# Reading a Nanobody Interface on a RelE/ParE-Family Toxin

## The target surface and the starting nanobody

A tryptophan on an exposed loop gives this site its character: a broad, flat aromatic surface with acidic side chains close by. It belongs to a RelE/ParE-family toxin from a type II toxin-antitoxin system, found in Bacteroidota. The binder is a nanobody, a single antibody domain that reaches its target mainly through three loops, CDR1, CDR2 and CDR3.

Target sequence: MKSGFNIIWSDEAKNNLLCIIDYFETNWNEKGLRNFFEKFEKTLQLISQNPQIFRLTNKRKNVRKCVFSKQTSIYYKFENNKVYLITLFDNRQNPKRLKILKVK

Starting nanobody: QVQLQESGGGLVQAGSSLRLACAATGSSGILLSTGWYRQAPGKQRGMVAIIYPAGLTEYADSVKGRFTISRDNAKNTVYLQMNSLKPEDTATYYCHAVVFRGDGSAKGRTDYWGQGTQVTVSS

The predicted pose of the binder on its target:
Amino acid sequence: MKSGFNIIWSDEAKNNLLCIIDYFETNWNEKGLRNFFEKFEKTLQLISQNPQIFRLTNKRKNVRKCVFSKQTSIYYKFENNKVYLITLFDNRQNPKRLKILKVK
Amino acid sequence: QVQLQESGGGLVQAGSSLRLACAATGSSGILLSTGWYRQAPGKQRGMVAIIYPAGLTEYADSVKGRFTISRDNAKNTVYLQMNSLKPEDTATYYCHAVVFRGDGSAKGRTDYWGQGTQVTVSS
């Protein structure tokens, strides 16, 4: 991504993404996962280019919420040319099923 | 089936840069991760860098700040830019990918490895 804010992933947001991937794998839903990634990448690009585009939440100072879908919301903040992804809330993920996507 | 082809290895002096490429070819499936592992003689294979969907990346502590992993989705290729190379970076570098398939005759998660490319850094 050439322009815009650099995306910084919290450990929580990383784990949230892995749980979402696991949900699609468990349900054998390759097409759904592909569509999710395509839309998610475009949404992150939009946030990176224009991080004030989504509204502030009432719960935490300077935290913004992007309602990505009926199931998924992206919580983030931005400062100093960086976007910090705080949480990917998704009501389909199952935290007990978190497993590794890397070798060793 | 997916095939991984590495390129860009070589012999360079310390302080130099190299750019490795891993081109993925083959049929359907989603690349859940693509990354680089390295193995020096007498040592265990270790993770160097991984890129996940949506640009999420992970690096070994020994390469943070010096190496950058990136992806070109149009070319289906993952790159490892290696700057400020040190003799301890000398190893065979392997491309690794995890592919998910949810349709067709081959379902589930499958690991693929490239053949490896040699990087040698002389002092």

Residues are numbered sequentially along each chain as shown. Both the structures and the verdicts on binding here are computed from models; nothing is measured in a laboratory.

The loop tryptophan is the target's W28. Beside it, helices present a greasy strip (L17, L18, I21, L33, F37, F40) edged by the acids E25, E30 and E41. W9, on a strand, and K14 lie at the far end. In the starting model, the nanobody's CDR3 covers W28 with F100 and K107, and its R109 forms a salt bridge with the target's E25. CDR1 places I30 and L32 along the greasy strip, while CDR2 adds P53, A54 and L56.

## The W28 corner and the greasy strip

The first variant makes two changes in CDR3, H96→D and F100→N. It is predicted to bind far worse than the starting design, which stays the current lead. In the lead, the binder's H96 rests against the target's V103, and F100 touches E25, W28, E30 and L33. The variant has no reliable modelled pose, so its new contacts cannot be read. A plausible reason is that small, polar N cannot replace F's aromatic surface beside W28, though H96→D may share the blame.

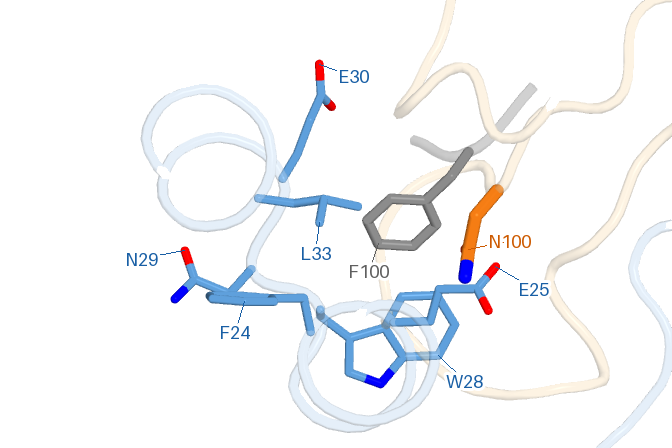
Close-up of F100→N laid onto the earlier design's pose, with the old side chain gray, the new one orange, and target residues including E25, W28, E30 and L33 blue. Dashes in these pictures mark polar contacts in a single prediction; some don't hold up in repeat predictions, and the text doesn't count them.

The next variant pairs P53→L in CDR2 with G102→S in CDR3. It is predicted to be tolerated, with no clear gain or loss, and the lead is unchanged. L53 still meets the target's F37, as P53 does. S102 keeps the backbone hydrogen bond to E30 and adds one from its side chain. Elsewhere, I30 loses F37, L32 loses E25, and A54 loses its backbone hydrogen bond to E41. These losses may offset the new bond.

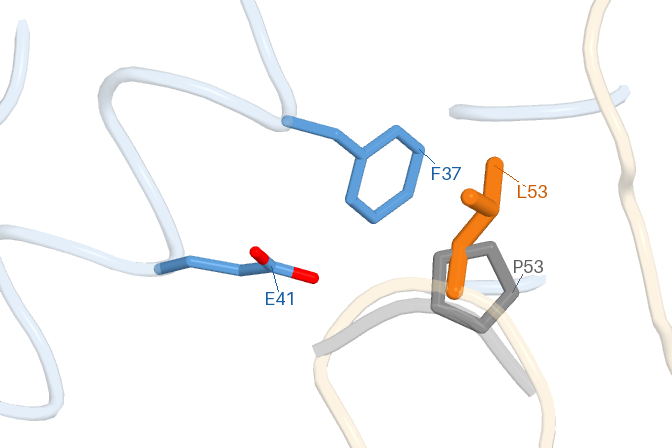
Close-up of P53→L, with the target's F37 and E41.

Now L32→R in CDR1 comes with D111→E in CDR3. By the score this variant is neither superior nor inferior to the current lead, so neither change is kept. L32 touches the target's I21, E25 and L101; R32 keeps only I21 but forms salt bridges with D22 and E25. D111, which just grazes V103, becomes an E with no lasting contact. The whole pose shifts: L56 gains L17 and F100 gains I21, while Y37 loses its contacts with V103 and I50 loses K102. New charge pairing may compensate for lost greasy contact, but the shift prevents a clean reading.

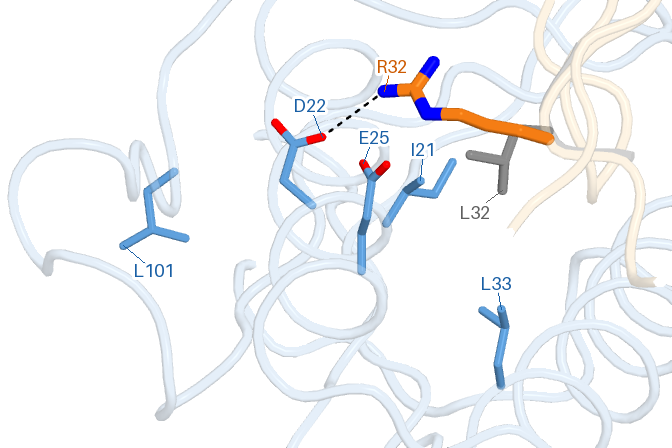
Close-up of L32→R, with the target's I21, D22, E25, L33 and L101.

Next come I30→L in CDR1 and K107→R in CDR3. Together they are predicted to bind better, and the variant becomes the current lead, carrying both changes forward. I30 lies against the target's E30, L33, R34 and F37; L30 keeps the last three and gives up E30. At the other end, R107 stays against W28, just as K107 does. Both replacements preserve the character of the original side chain, greasy in one case and positive in the other. The contacts don't show where the gain arises, and the pair cannot be separated.

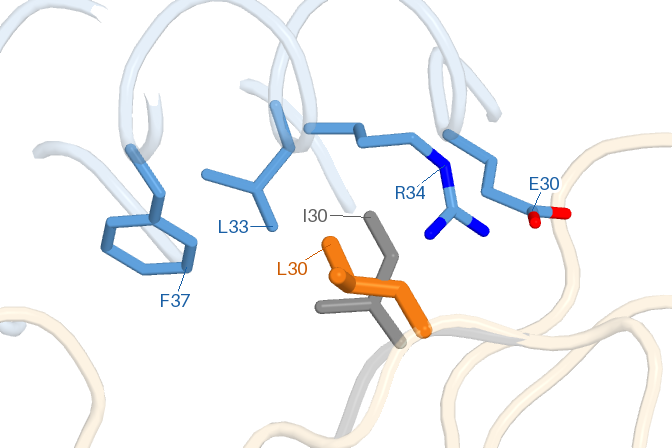
Close-up of I30→L, with the target's E30, L33, R34 and F37.

## The CDR3 aromatic and the center of CDR1

F100→N returns, this time on the new lead and alongside R107→M. The variant is computed to be far less favorable, and the lead stands. Both original side chains touch the target's W28, and F100 also reaches E25 and E30. Again there is no dependable pose to inspect. Losing the aromatic ring at 100 is a reasonable suspect, as before, but R107→M also removes a positive charge, and the two effects are not isolated.

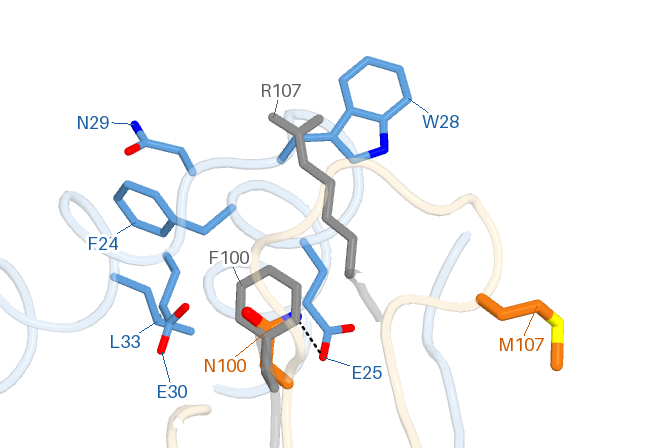
Close-up of the paired changes F100→N and R107→M, with target residues including E25, W28, E30 and L33.

A single change follows in CDR1: L32→I. It is predicted to be advantageous, and I32 enters the current lead. In the previous lead, L32 sits against the target's I21 and L101. I32 keeps I21 and exchanges L101 for F37, while L56 in CDR2 picks up L17. The side chain stays greasy but changes shape, which probably lets it fit better among the helix residues. Because this change stands alone, the predicted gain can be assigned to it.

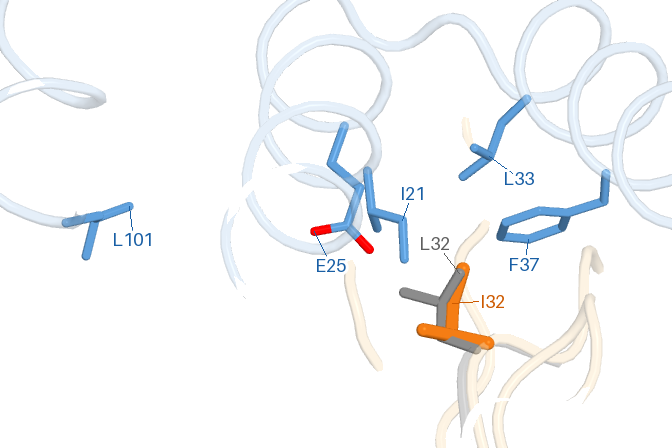
Close-up of L32→I, with the target's I21, E25, L33, F37 and L101.

P53→V in CDR2 is then combined with G102→F in CDR3. The pair is predicted to bind about as well as the lead, which is retained. The pose is a different one. P53 touches F37, whereas V53 meets L18 and I21 and makes a backbone hydrogen bond to E25. G102 makes a backbone hydrogen bond to E30, whereas F102 lies against W9 and K14. One set of contacts seems to replace another, so this result says little about either position in the original pose.

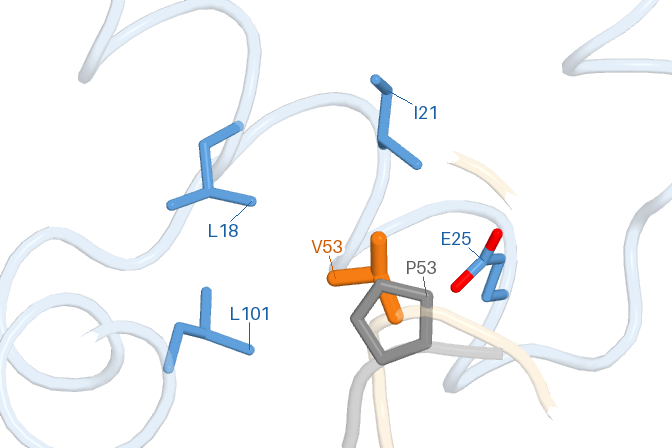
Close-up of P53→V, with the old binder laid onto the new pose and the target's L18, I21, E25 and L101.

## The acidic edge at E25 and E30

This variant alters two CDR3 positions beside the acids, G102→W and R109→Y. It is predicted to be severely damaging, and the lead does not move. In the lead, G102 makes a backbone hydrogen bond to the target's E30, and R109 both touches E25 and forms a salt bridge with it. No trustworthy pose remains after the changes. Y cannot supply the positive charge that pairs with E25, which likely hurts, but the bulky W at 102 is an equally possible cause.

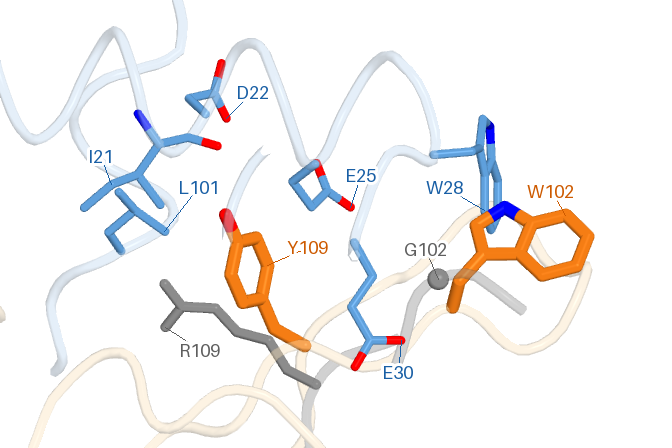
Close-up of R109→Y and G102→W, with the target's I21, D22, E25, W28, E30 and L101.

F100→H and D103→Y come next, again in CDR3. The variant is far inferior by the score, and neither change is adopted. H100 still touches the target's E25, W28 and E30, exactly the residues F100 meets. D103 sits near E30, an unhelpful pairing of like charges; Y103 removes that clash but finds no lasting contact. The contact list therefore doesn't explain so large a predicted loss. H is smaller and more polar than F, which may make it a poorer partner here.

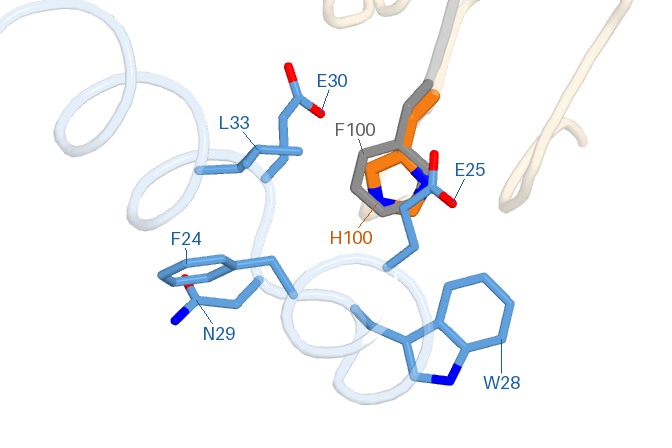
Close-up of F100→H, with target residues including E25, W28, E30 and L33.

## The CDR2 leucine and the neighboring loops

L56→Y, in CDR2, is tested alone. It is predicted to bind more weakly, so L56 stays. In the lead, L56 touches the target's W9, K14 and L17; Y56 keeps W9 and K14 but loses L17. The larger side chain, with its polar hydroxyl, probably suits this greasy pocket less well than compact L.

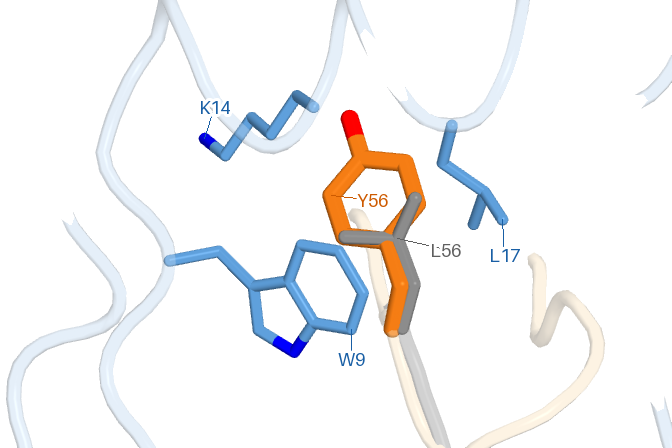
Close-up of L56→Y, with the target's W9, K14 and L17.

L31→R in CDR1 joins R107→I in CDR3. The combination is computed to be unfavorable, and the lead is kept. L31 only brushes the target's F37, and R31 holds no lasting contact. R107 lies against W28, while I107 scarcely reaches it. The weaker cover over W28 may contribute, though the two changes can't be told apart.

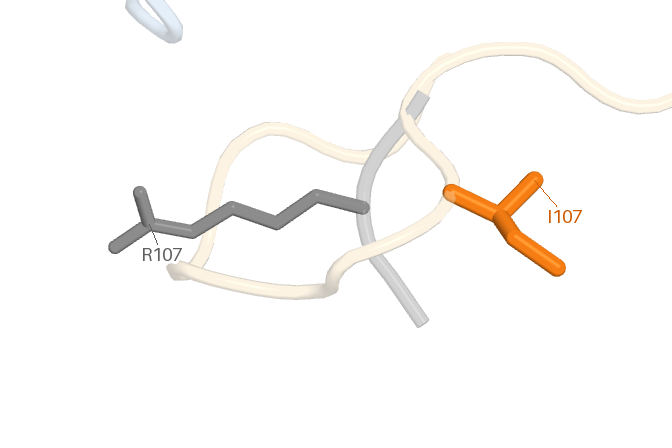
Close-up of R107→I, with the old binder laid onto the new pose and no target residue near enough to be drawn.

L31→R appears again, now with R101→E in CDR3. This variant too is predicted to bind worse, and the lead survives. R31 again lacks a lasting contact. Position 101 makes only slight contact with W28 and E30 before and after, and I32 loses F37. Placing a negative E near the target's E30 may be unhelpful, but L31→R could equally be responsible.

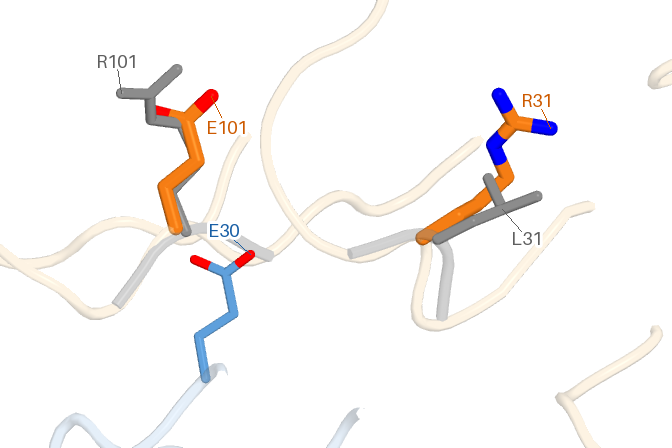
Close-up of R101→E and L31→R, with the target's E30.

P53→V now stands alone. It is predicted to bind more weakly, and P53 remains in the lead. V53 still touches the target's F37, but neighboring I32 no longer does. Rigid P may help hold the loop in a suitable shape; the direct contact at 53 doesn't account for the loss.

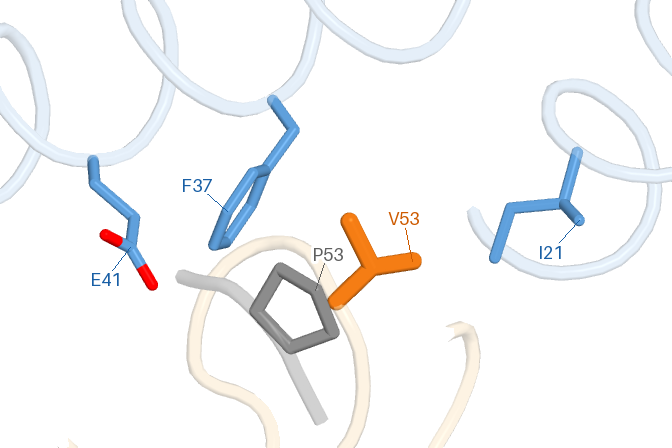
Close-up of P53→V, with the target's I21, F37 and E41.

## Charge at the rim and the far end of CDR2

F100→H is repeated with a different partner, D103→N. The result is predicted to be far worse, and the lead stays put. H100 keeps E25 and E30 but loses W28. N103 relieves the like charges near E30 without gaining a lasting contact of its own. Reduced cover over W28 is a likely contributor, though the partner change leaves some doubt.

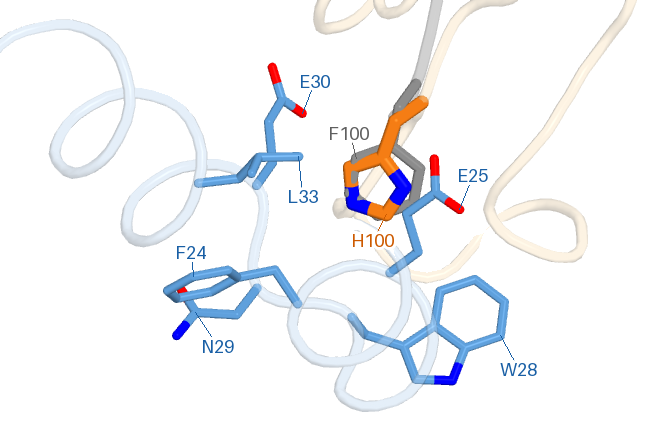
Close-up of F100→H, with target residues including E25, W28, E30 and L33.

R109→D in CDR3 is a single change. It is predicted to be damaging, and R109 is retained. R109 touches the target's E25 and forms a salt bridge with it; D109 instead brings a second negative charge close to E25. Attraction turning into repulsion is the natural inference.

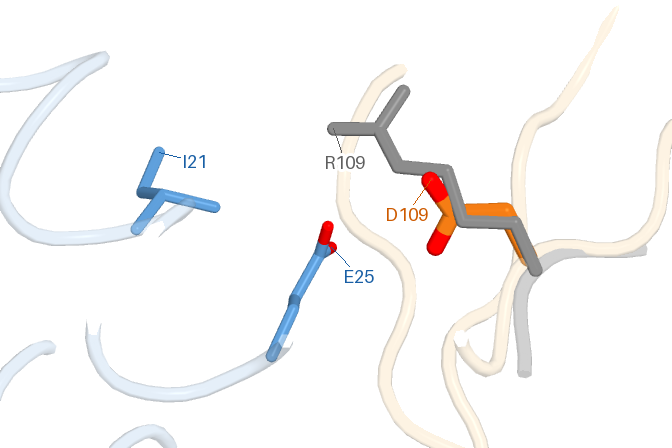
Close-up of R109→D, with the target's I21 and E25.

The last variant pairs A54→T in CDR2 with S105→P in CDR3. It is predicted to bind more tightly, and both changes join the lead. A54 touches the target's F40 and makes a backbone hydrogen bond to E41. T54 loses that bond but touches W9, L17, F37 and F40. Meanwhile, L30 regains E30, and two framework residues reach E41: R71 through a salt bridge and N73 through a hydrogen bond. Position 105 has no lasting contact before or after. T's larger side chain plausibly fills more of the greasy surface, but S105→P could still act indirectly through the loop.

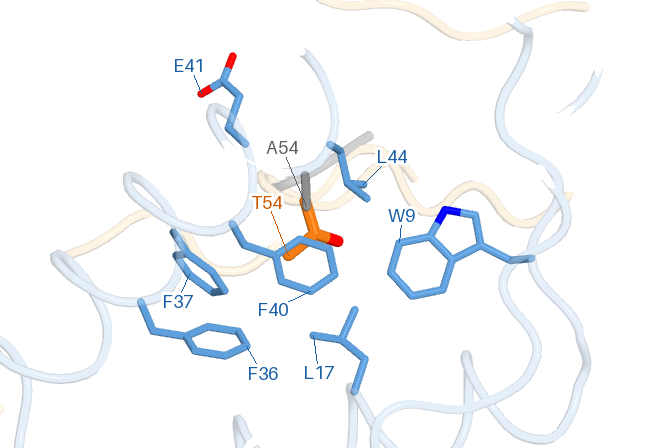
Close-up of A54→T, with target residues including W9, L17, F37, F40 and E41.

The overall best design is therefore this last lead, carrying I30→L, L32→I, A54→T, S105→P and K107→R. It is predicted to bind far better than the starting nanobody.

Final nanobody: QVQLQESGGGLVQAGSSLRLACAATGSSGLLISTGWYRQAPGKQRGMVAIIYPTGLTEYADSVKGRFTISRDNAKNTVYLQMNSLKPEDTATYYCHAVVFRGDGPARGRTDYWGQGTQVTVSS

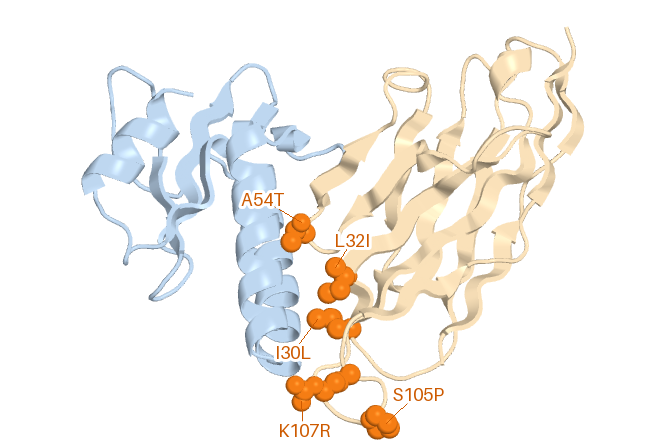
The whole final complex, with the target pale blue, the binder pale orange, and the side chains that differ from the start shown as orange spheres.

## What this target wants from a binder

The predictions favor an aromatic F at binder position 100, against the target's W28, E25 and E30. Both N and H there accompany large predicted losses, although always with a second change. At 107, a long, positive side chain over W28 looks preferable: R belongs to a favorable pair, while M and I appear only in unfavorable ones. At 109, positive R suits E25. Reversing its charge is damaging even as a single change.

Along the helices, the predictions favor greasy side chains of the right shape. I at 32 has the clearest support, since it was tested alone; R there is merely tolerated, in a pair that shifts the pose. L at 30 looks suitable, with its credit shared with K107→R. In CDR2, L at 56 and P at 53 each outperform the single replacement tried, Y and V respectively. T at 54 is promising for its wider contact with W9, L17, F37 and F40, though its gain is shared with S105→P.

What to avoid is mostly a matter of charge and bulk. Extra negative charge facing E25 is unfavorable, and near E30 it is suspect. R at 31 appears only in weaker pairs. At 102, S and F are tolerated in their pairs, while W occurs in a severely damaging one, so size alone doesn't settle that position. D103 remains an open question: its charge sits awkwardly near E30, yet it was changed only together with F100, so its own effect is unknown.